Q: How does a binder cover a surface where exposed hydrophobic side chains sit among acids, bases and glutamines? That is the problem posed by this site on large ribosomal subunit protein mL62 from Eucestoda.

The target sequence is: EIEISYSNSSGPGGQHVNKAKTKVEIRFHVASASWIPDLLKPVILEKEANRISKDGFLIMQSDKTRQQLLNQADCLERLRRMVRTYLAQINKPEPPADTVERHQKA

The starting minibinder, of 87 residues, is: GEEDWKKIAKDFAKKILSGDAEDLLKDLVKDDKKKLGDDDDDDEEEDVARLRSILRKFAKDFLEDPKFGEIGMFLLIQFLKSVLRAR

Co-folded model of the target and the binder:
Amino acid sequence: EIEISYSNSSGPGGQHVNKAKTKVEIRFHVASASWIPDLLKPVILEKEANRISKDGFLIMQSDKTRQQLLNQADCLERLRRMVRTYLAQINKPEPPADTVERHQKA
Amino acid sequence: GEEDWKKIAKDFAKKILSGDAEDLLKDLVKDDKKKLGDDDDDDEEEDVARLRSILRKFAKDFLEDPKFGEIGMFLLIQFLKSVLRAR
């Protein structure tokens, strides 16, 4: 399950409108995520280690826009892209052969 | 329950892909601006277009891609839950 939290946008403070909590952070525990195929979990833990806490929570943040809603959608889009990227890598053929290993299934 | 969210996400995804969600997306963007302090954002149409683009990716994964259907559904559910909690 994903936890979502909101905060002020990062950067020099004091002169900006501080009422707007537009920065979005999502976090979830990778090993417990039922929506992630089990095959991906070790890959994510290895490849995304810089964003994973000692307790196994992956953290993503976005303050790309002035809109909380869009930053939230951006976080989720980045998560989507990560999962699609790593799943494609797992399904990639890894033979030692040269060029004949390109299969339509891949 | 979680079964209710799957049904809600499926209906939402169908509306996104058919183009029937535009009024809803406009409302979501407007509501978000009000909750953040009555922002005067003249870029509302661009914000709606950006949101539509992102959500269409989730909806296509859910309804049109068997390999990524569960992740597409999950992302739509998480988006909807966050929007409704913020209300």

A: It begins with helix 2 against the target's Gln67 to Leu69, helix 3 along the partly charged stretch from Leu70 to Arg84, and helix 4 against Ile2, Trp35 and Leu76. All structures and outcomes here are computed predictions, with no assay behind them. Mutations are in the binder, and each variant is compared with the baseline, the best design so far.

Q: Is D47L+K57E+V83N predicted to be a stronger binder than the start, or a weaker one?

A: Neither; it comes out equivalent. On helix 3, Lys57 pairs with the target's Glu77, while Glu57 pairs with its Arg80, so this mixed patch seems to accommodate either charge. Leu47 adds contact with target Gln67, and Asn83 hydrogen-bonds to target Gln72. None is kept.

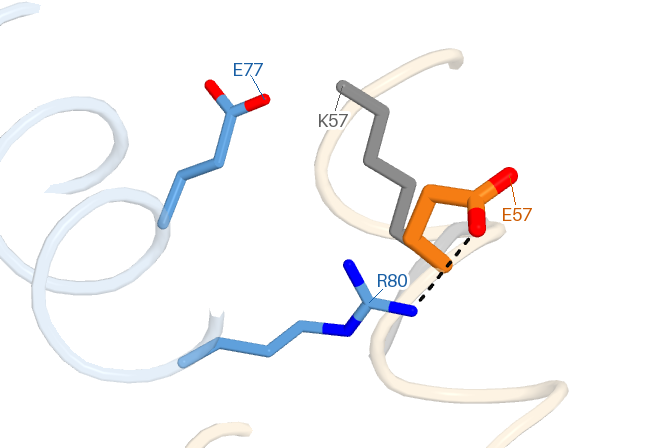
K57E beside target Glu77 and Arg80, with the old side chain gray, the new one orange and target residues blue. The close-ups each come from a single predicted structure, whose polar contacts are dashed; only those that persist from model to model count as bonds in the text.

Q: Imagine the baseline with K33R+K57R+F58I+F74H. How would its affinity compare?

A: Predicted affinity is roughly unchanged, so the start remains the baseline. Both arginines keep the lysines' main partners. On helix 4, His74 adds a hydrogen bond to target Trp35, but Ile58 only grazes the target's Leu76 and Arg80, which Phe58 covers. A gain and a loss may cancel.

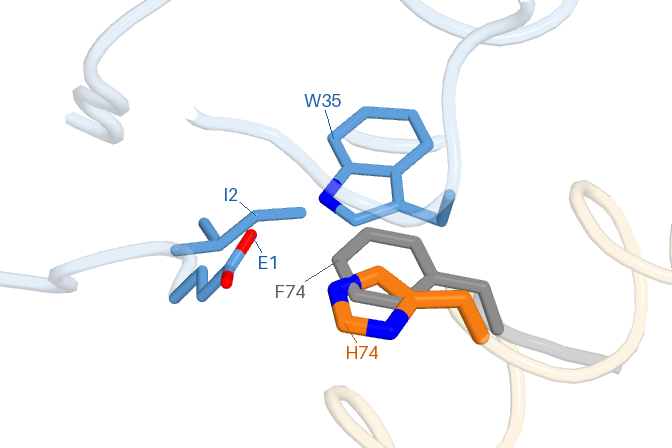
F74H with target Glu1, Ile2 and Trp35.

Q: Is M73L+F74H+Q78T predicted to strengthen or weaken binding?

A: It is predicted to strengthen it, and becomes the baseline. His74 keeps phenylalanine's contacts with target Ile2 and Trp35 while hydrogen-bonding to the latter. Thr78 touches the target's Ile2 and Leu76, as glutamine does, and adds Ile4; its methyl group plausibly suits that hydrophobic patch. Position 73 makes no lasting contact either way. No single mutation can be credited.

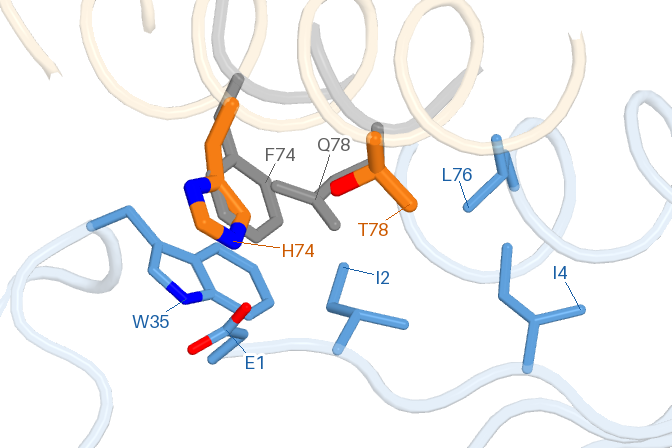
F74H and Q78T with target Ile2, Ile4, Trp35 and Leu76.

Q: Which better describes L36Q+F58M+F68L+I71L: stronger than the baseline, or weaker?

A: Stronger, by prediction, and all four mutations are carried forward. In the binder's loop, Leu68 adds target Pro37 to the Arg84 and Leu87 contacts, while nearby Leu71 adds target Arg80 to Trp35 and Val83. Gln36 gives up target Gln68, and Met58 retains only target Leu76. The leucines may fit this surface better, though their effect is not isolated.

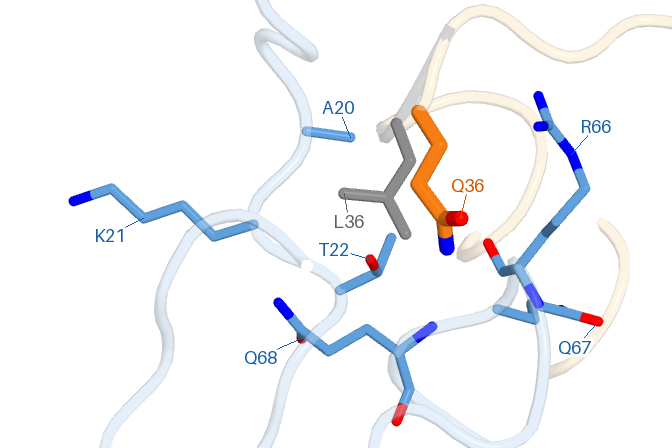
L36Q with target Ala20, Gln67 and Gln68.

Q: Suppose the binder differs only by D32N+D47N+M58I+E70P. What happens to affinity?

A: It is expected to stay comparable, and the baseline stands. Asn32 loses aspartate's hydrogen bond to the target's Gln68 backbone, but the binder's Gln36 picks up that backbone and Arg66's, perhaps compensating. Asn47 still touches target Leu70, while Ile58 and Pro70 largely withdraw from target Leu76 and Trp35, respectively.

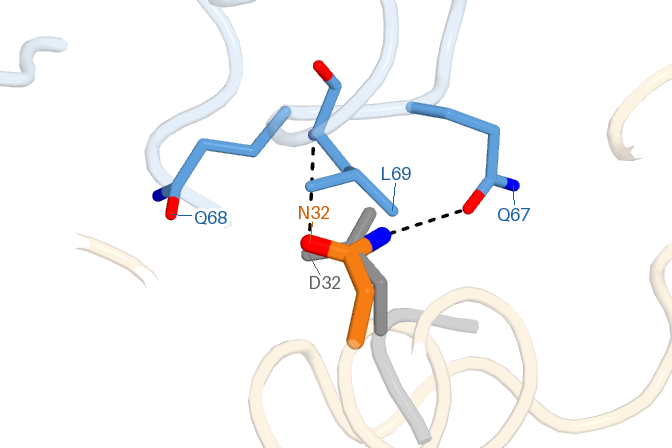
D32N with target Gln67, Gln68 and Leu69.

Q: Should K33R+R50E+G72S strengthen or weaken binding?

A: It is predicted to weaken it. On helix 3, Arg50 forms a salt bridge with target Asp74, despite the like charge of target Lys64 nearby. Glu50 pairs with that lysine instead. Arg33 nearly loses target Gln67, and position 72 has no steady contact. The Asp74 pairing may be the more valuable one, but the mutations come together.

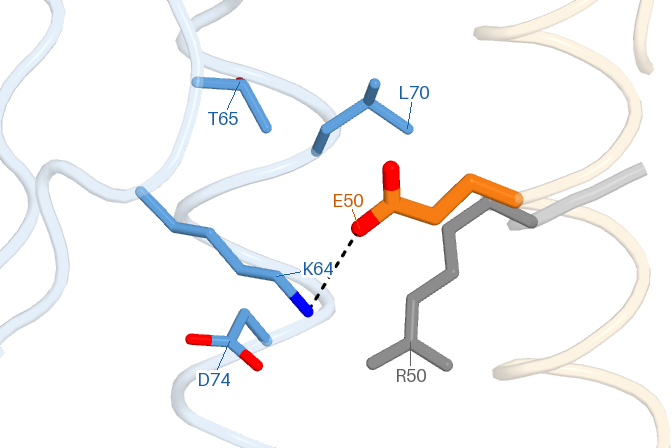
R50E with target Lys64, Leu70 and Asp74.

Q: Is D32N+D47N+K57L a stronger binder or a weaker one?

A: Neither; modelled binding is equivalent, and it is not adopted. Leu57 gives up lysine's salt bridge to target Glu77 but rests against that residue and Arg80. It also removes a positive charge near the target's Arg80 and Arg81, possibly an even trade. The binder's Gln36 again takes over the backbone bond that Asn32 drops.

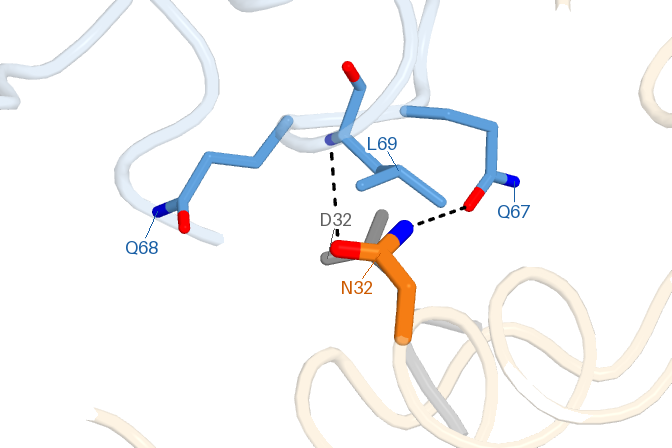
D32N beside the target's Gln67 to Leu69.

Q: How would affinity compare with L28M+D47N+K57L?

A: Computed affinity is about the same, so the baseline holds. Met28, like leucine, only brushes target Leu69, and Asn47 gains a hydrogen bond to target Gln67. Leu57 again lacks the bridge to target Glu77, which suggests that this pair is dispensable.

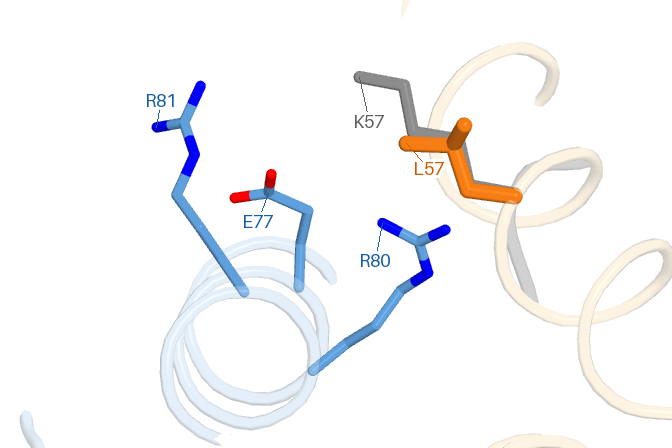
K57L with target Glu77, Arg80 and Arg81.

Q: Does D47E+L51Q+E70Y strengthen or weaken binding?

A: Predicted binding weakens. Leu51 on helix 3 lies against target Leu69. Gln51 hydrogen-bonds to that residue's backbone, but places a polar amide against the target's Leu69 and Leu70, probably at a cost in lost hydration. Glu47 shifts from target Leu70 to Gln67, and Tyr70 stays on target Trp35. The binder's Arg50 also loses its bridge to target Asp74.

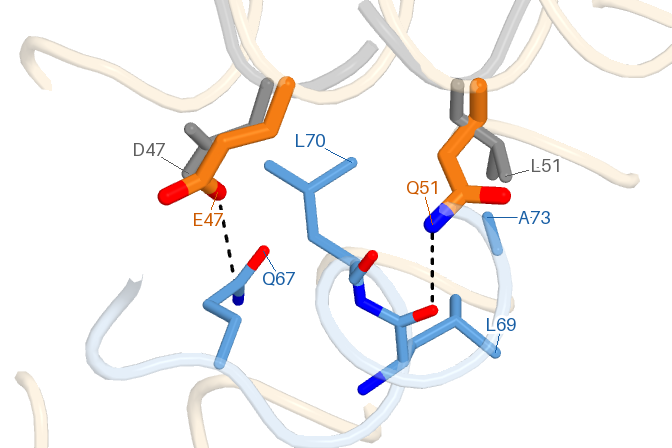
L51Q and D47E with target Gln67, Leu69, Leu70 and Ala73.

Q: Which describes D32N+M58L+L71K, stronger or weaker?

A: Far weaker, in the prediction. Leu71 sits among the target's Trp35, Arg80 and Val83; Lys71 keeps only the tryptophan and moves toward Pro37. Leu58 trades target Leu76 for Arg80, and the binder's Lys67, Glu70 and Leu75 each lose contact with a partner. Since D32N is tolerated in other variants, the likeliest cause is a positive charge in a hydrophobic patch beside an arginine, though M58L may contribute.

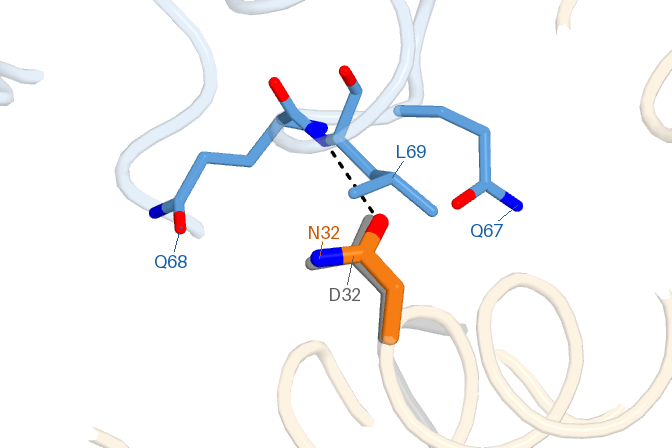
D32N near target Gln67, Gln68 and Leu69.

Q: Imagine R50Y+L51K+E70L on the baseline. How would affinity compare?

A: Predicted affinity is much lower. Tyr50 replaces the salt bridge to target Asp74 with a hydrogen bond, and Lys51 leaves target Leu69 for Leu70. The binder's Leu70 maintains contact with target Trp35. Losing an ion pair while putting a charge against leucines could explain the large drop.

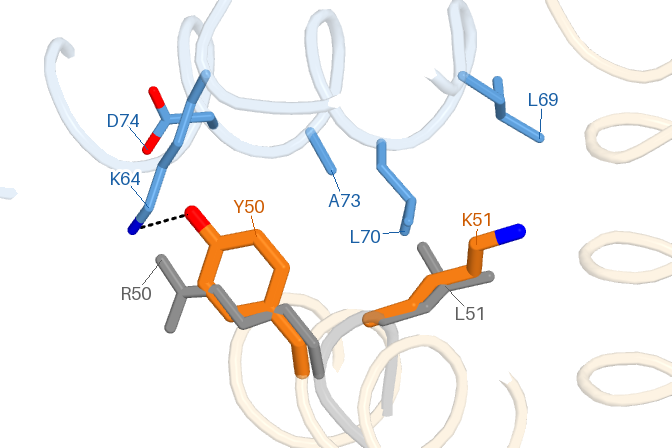
R50Y and L51K with target Leu69, Leu70 and Asp74.

Q: Is L28V+V29A+D47F+L68A predicted to strengthen or weaken binding?

A: To weaken it, by prediction. Ala68 scarcely reaches the target's Arg84 and Leu87 and loses Pro37. Ala29 lacks valine's backbone hydrogen bond to target Gln67, and the bridge from Arg50 to target Asp74 disappears. Val28 and Phe47 both gain contact with target Leu69, apparently too little to compensate.

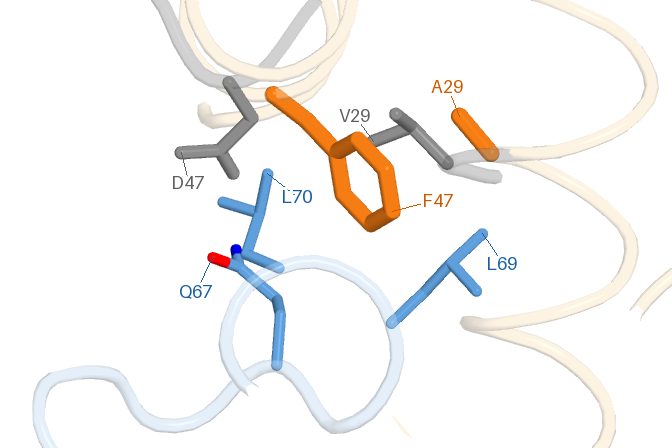
D47F and V29A with target Gln67, Leu69 and Leu70.

Q: Is L51V+D61E+L68V stronger than the baseline, or weaker?

A: It is modelled as weaker. Glu61 preserves aspartate's salt bridges to the target's Arg80 and Arg84, so suspicion falls on the valines. Val51 touches target Leu70 instead of Leu69, and Val68 loses target Pro37 and Arg84 and just skims Leu87. Hydrophobicity without leucine's reach seems insufficient.

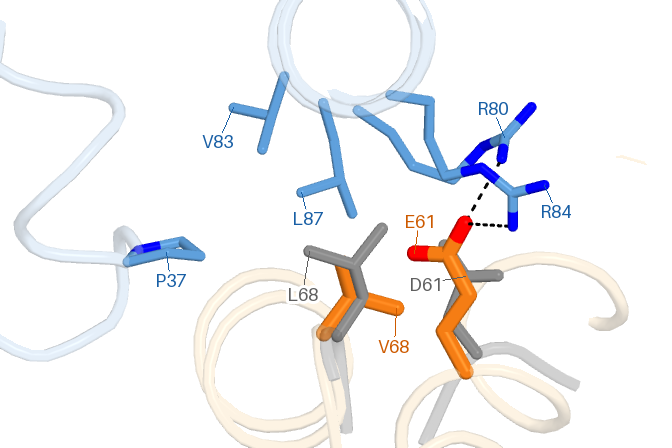
D61E and L68V with target Pro37, Arg80, Arg84 and Leu87.

Q: If only D47V+L71V+T78M changes, where does affinity go?

A: It is expected to fall. Val71 keeps target Trp35 but misses Arg80 and Val83, and Met78 keeps target Ile2 but misses Ile4 and Leu76. Shape therefore seems to matter along helix 4. Val47 adds contact with target Gln67 and new polar contacts form nearby, but Arg50 loses target Asp74.

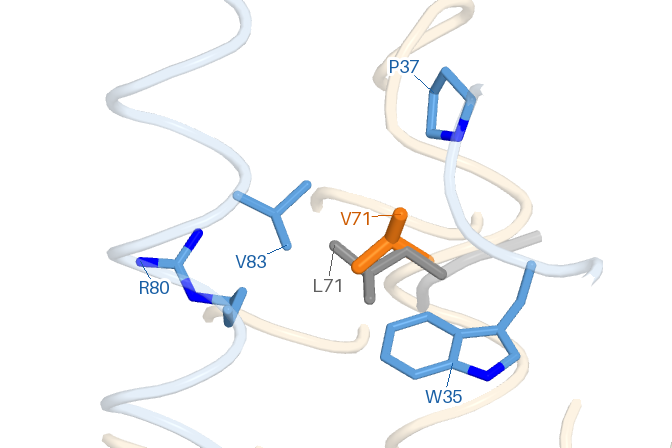
L71V with target Trp35, Pro37, Arg80 and Val83.

Q: Would V29G+K33S+Q36N strengthen or weaken binding?

A: It is predicted to weaken it. All three mutations shorten helix 2 side chains. Gly29 retains the backbone bond to target Gln67, but Ser33 and Asn36 no longer reach that residue, and the contact with target Ala20 goes too. The binder's Asp32 loses its bonds to the backbone of target Gln68 and Leu69, suggesting that its longer neighbours help position it.

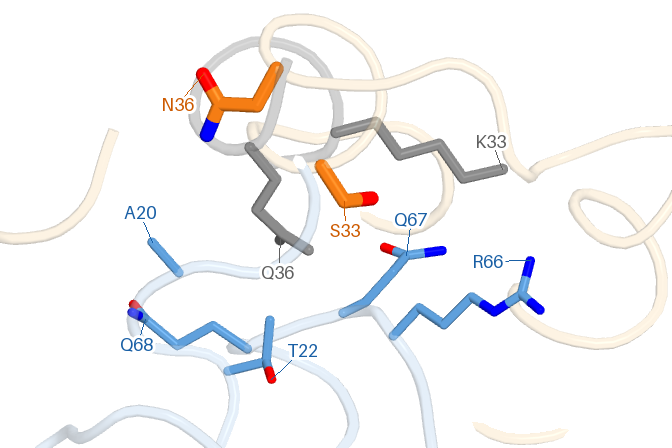
Q36N and K33S with target Ala20, Gln67 and Gln68.

Q: Which better describes K57R+M58D+L68F: a stronger binder or a weaker one?

A: A weaker one, as computed. Asp58 gives up methionine's contact with target Leu76 and brings a negative charge near target Glu77. That is the most plausible cause, since Arg57 keeps its bridge to that glutamate and is tolerated in an earlier variant. Phe68, which exchanges target Pro37 for Val83, may also play a part.

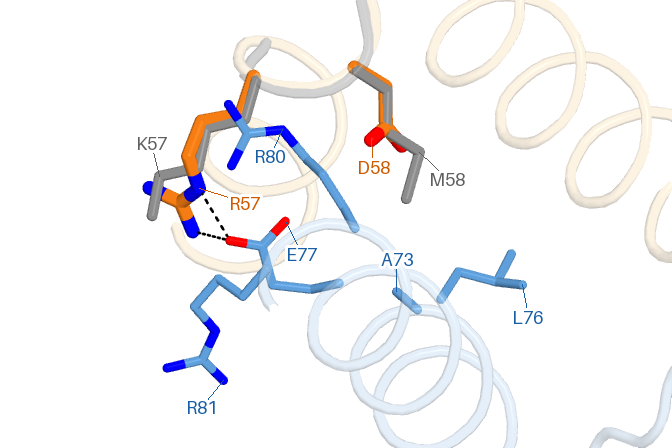
K57R and M58D with target Leu76, Glu77 and Arg80.

Q: Which design is best overall?

A: The one carrying M73L+F74H+Q78T and L36Q+F58M+F68L+I71L. It is predicted to bind far better than the start, with a confidently modelled interface.

Its sequence is: GEEDWKKIAKDFAKKILSGDAEDLLKDLVKDDKKKQGDDDDDDEEEDVARLRSILRKMAKDFLEDPKLGELGLHLLITFLKSVLRAR

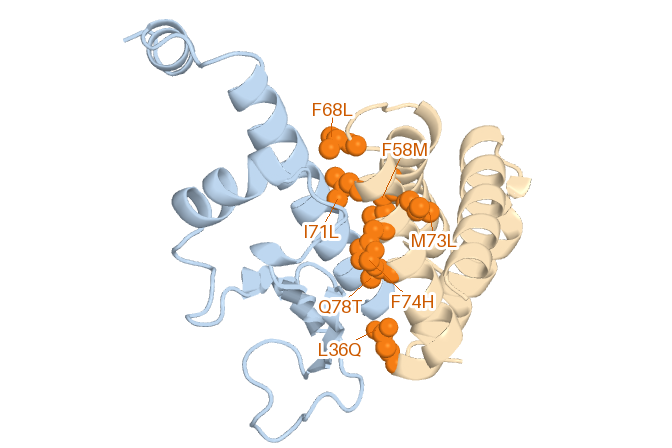
The final complex, with the target pale blue, the binder pale orange and side chains that differ from the start as orange spheres.

Q: What does this target want from a binder?

A: The predictions favor well-fitted hydrophobic side chains bordered by polar partners, although grouped mutations make each assignment an inference. They favor leucine at binder position 51 for target Leu69, at 68 for target Pro37, Arg84 and Leu87, and at 71 for target Trp35, Arg80 and Val83. On helix 4, they favor a hydrogen-bonding ring, His74, by target Trp35, and compact Thr78 by target Ile2 and Ile4.

Among polar contacts, they favor Arg50 opposite target Asp74, an acid at 61 between target Arg80 and Arg84, and long side chains at 33 and 36 supporting Asp32 against the target backbone. Binder positions 47 and 57 appear tolerant. The predictions argue against lysine at 51 or 71, glutamine at 51, an acid at 50 or 58, and shortening the leucines at 51, 68 and 71.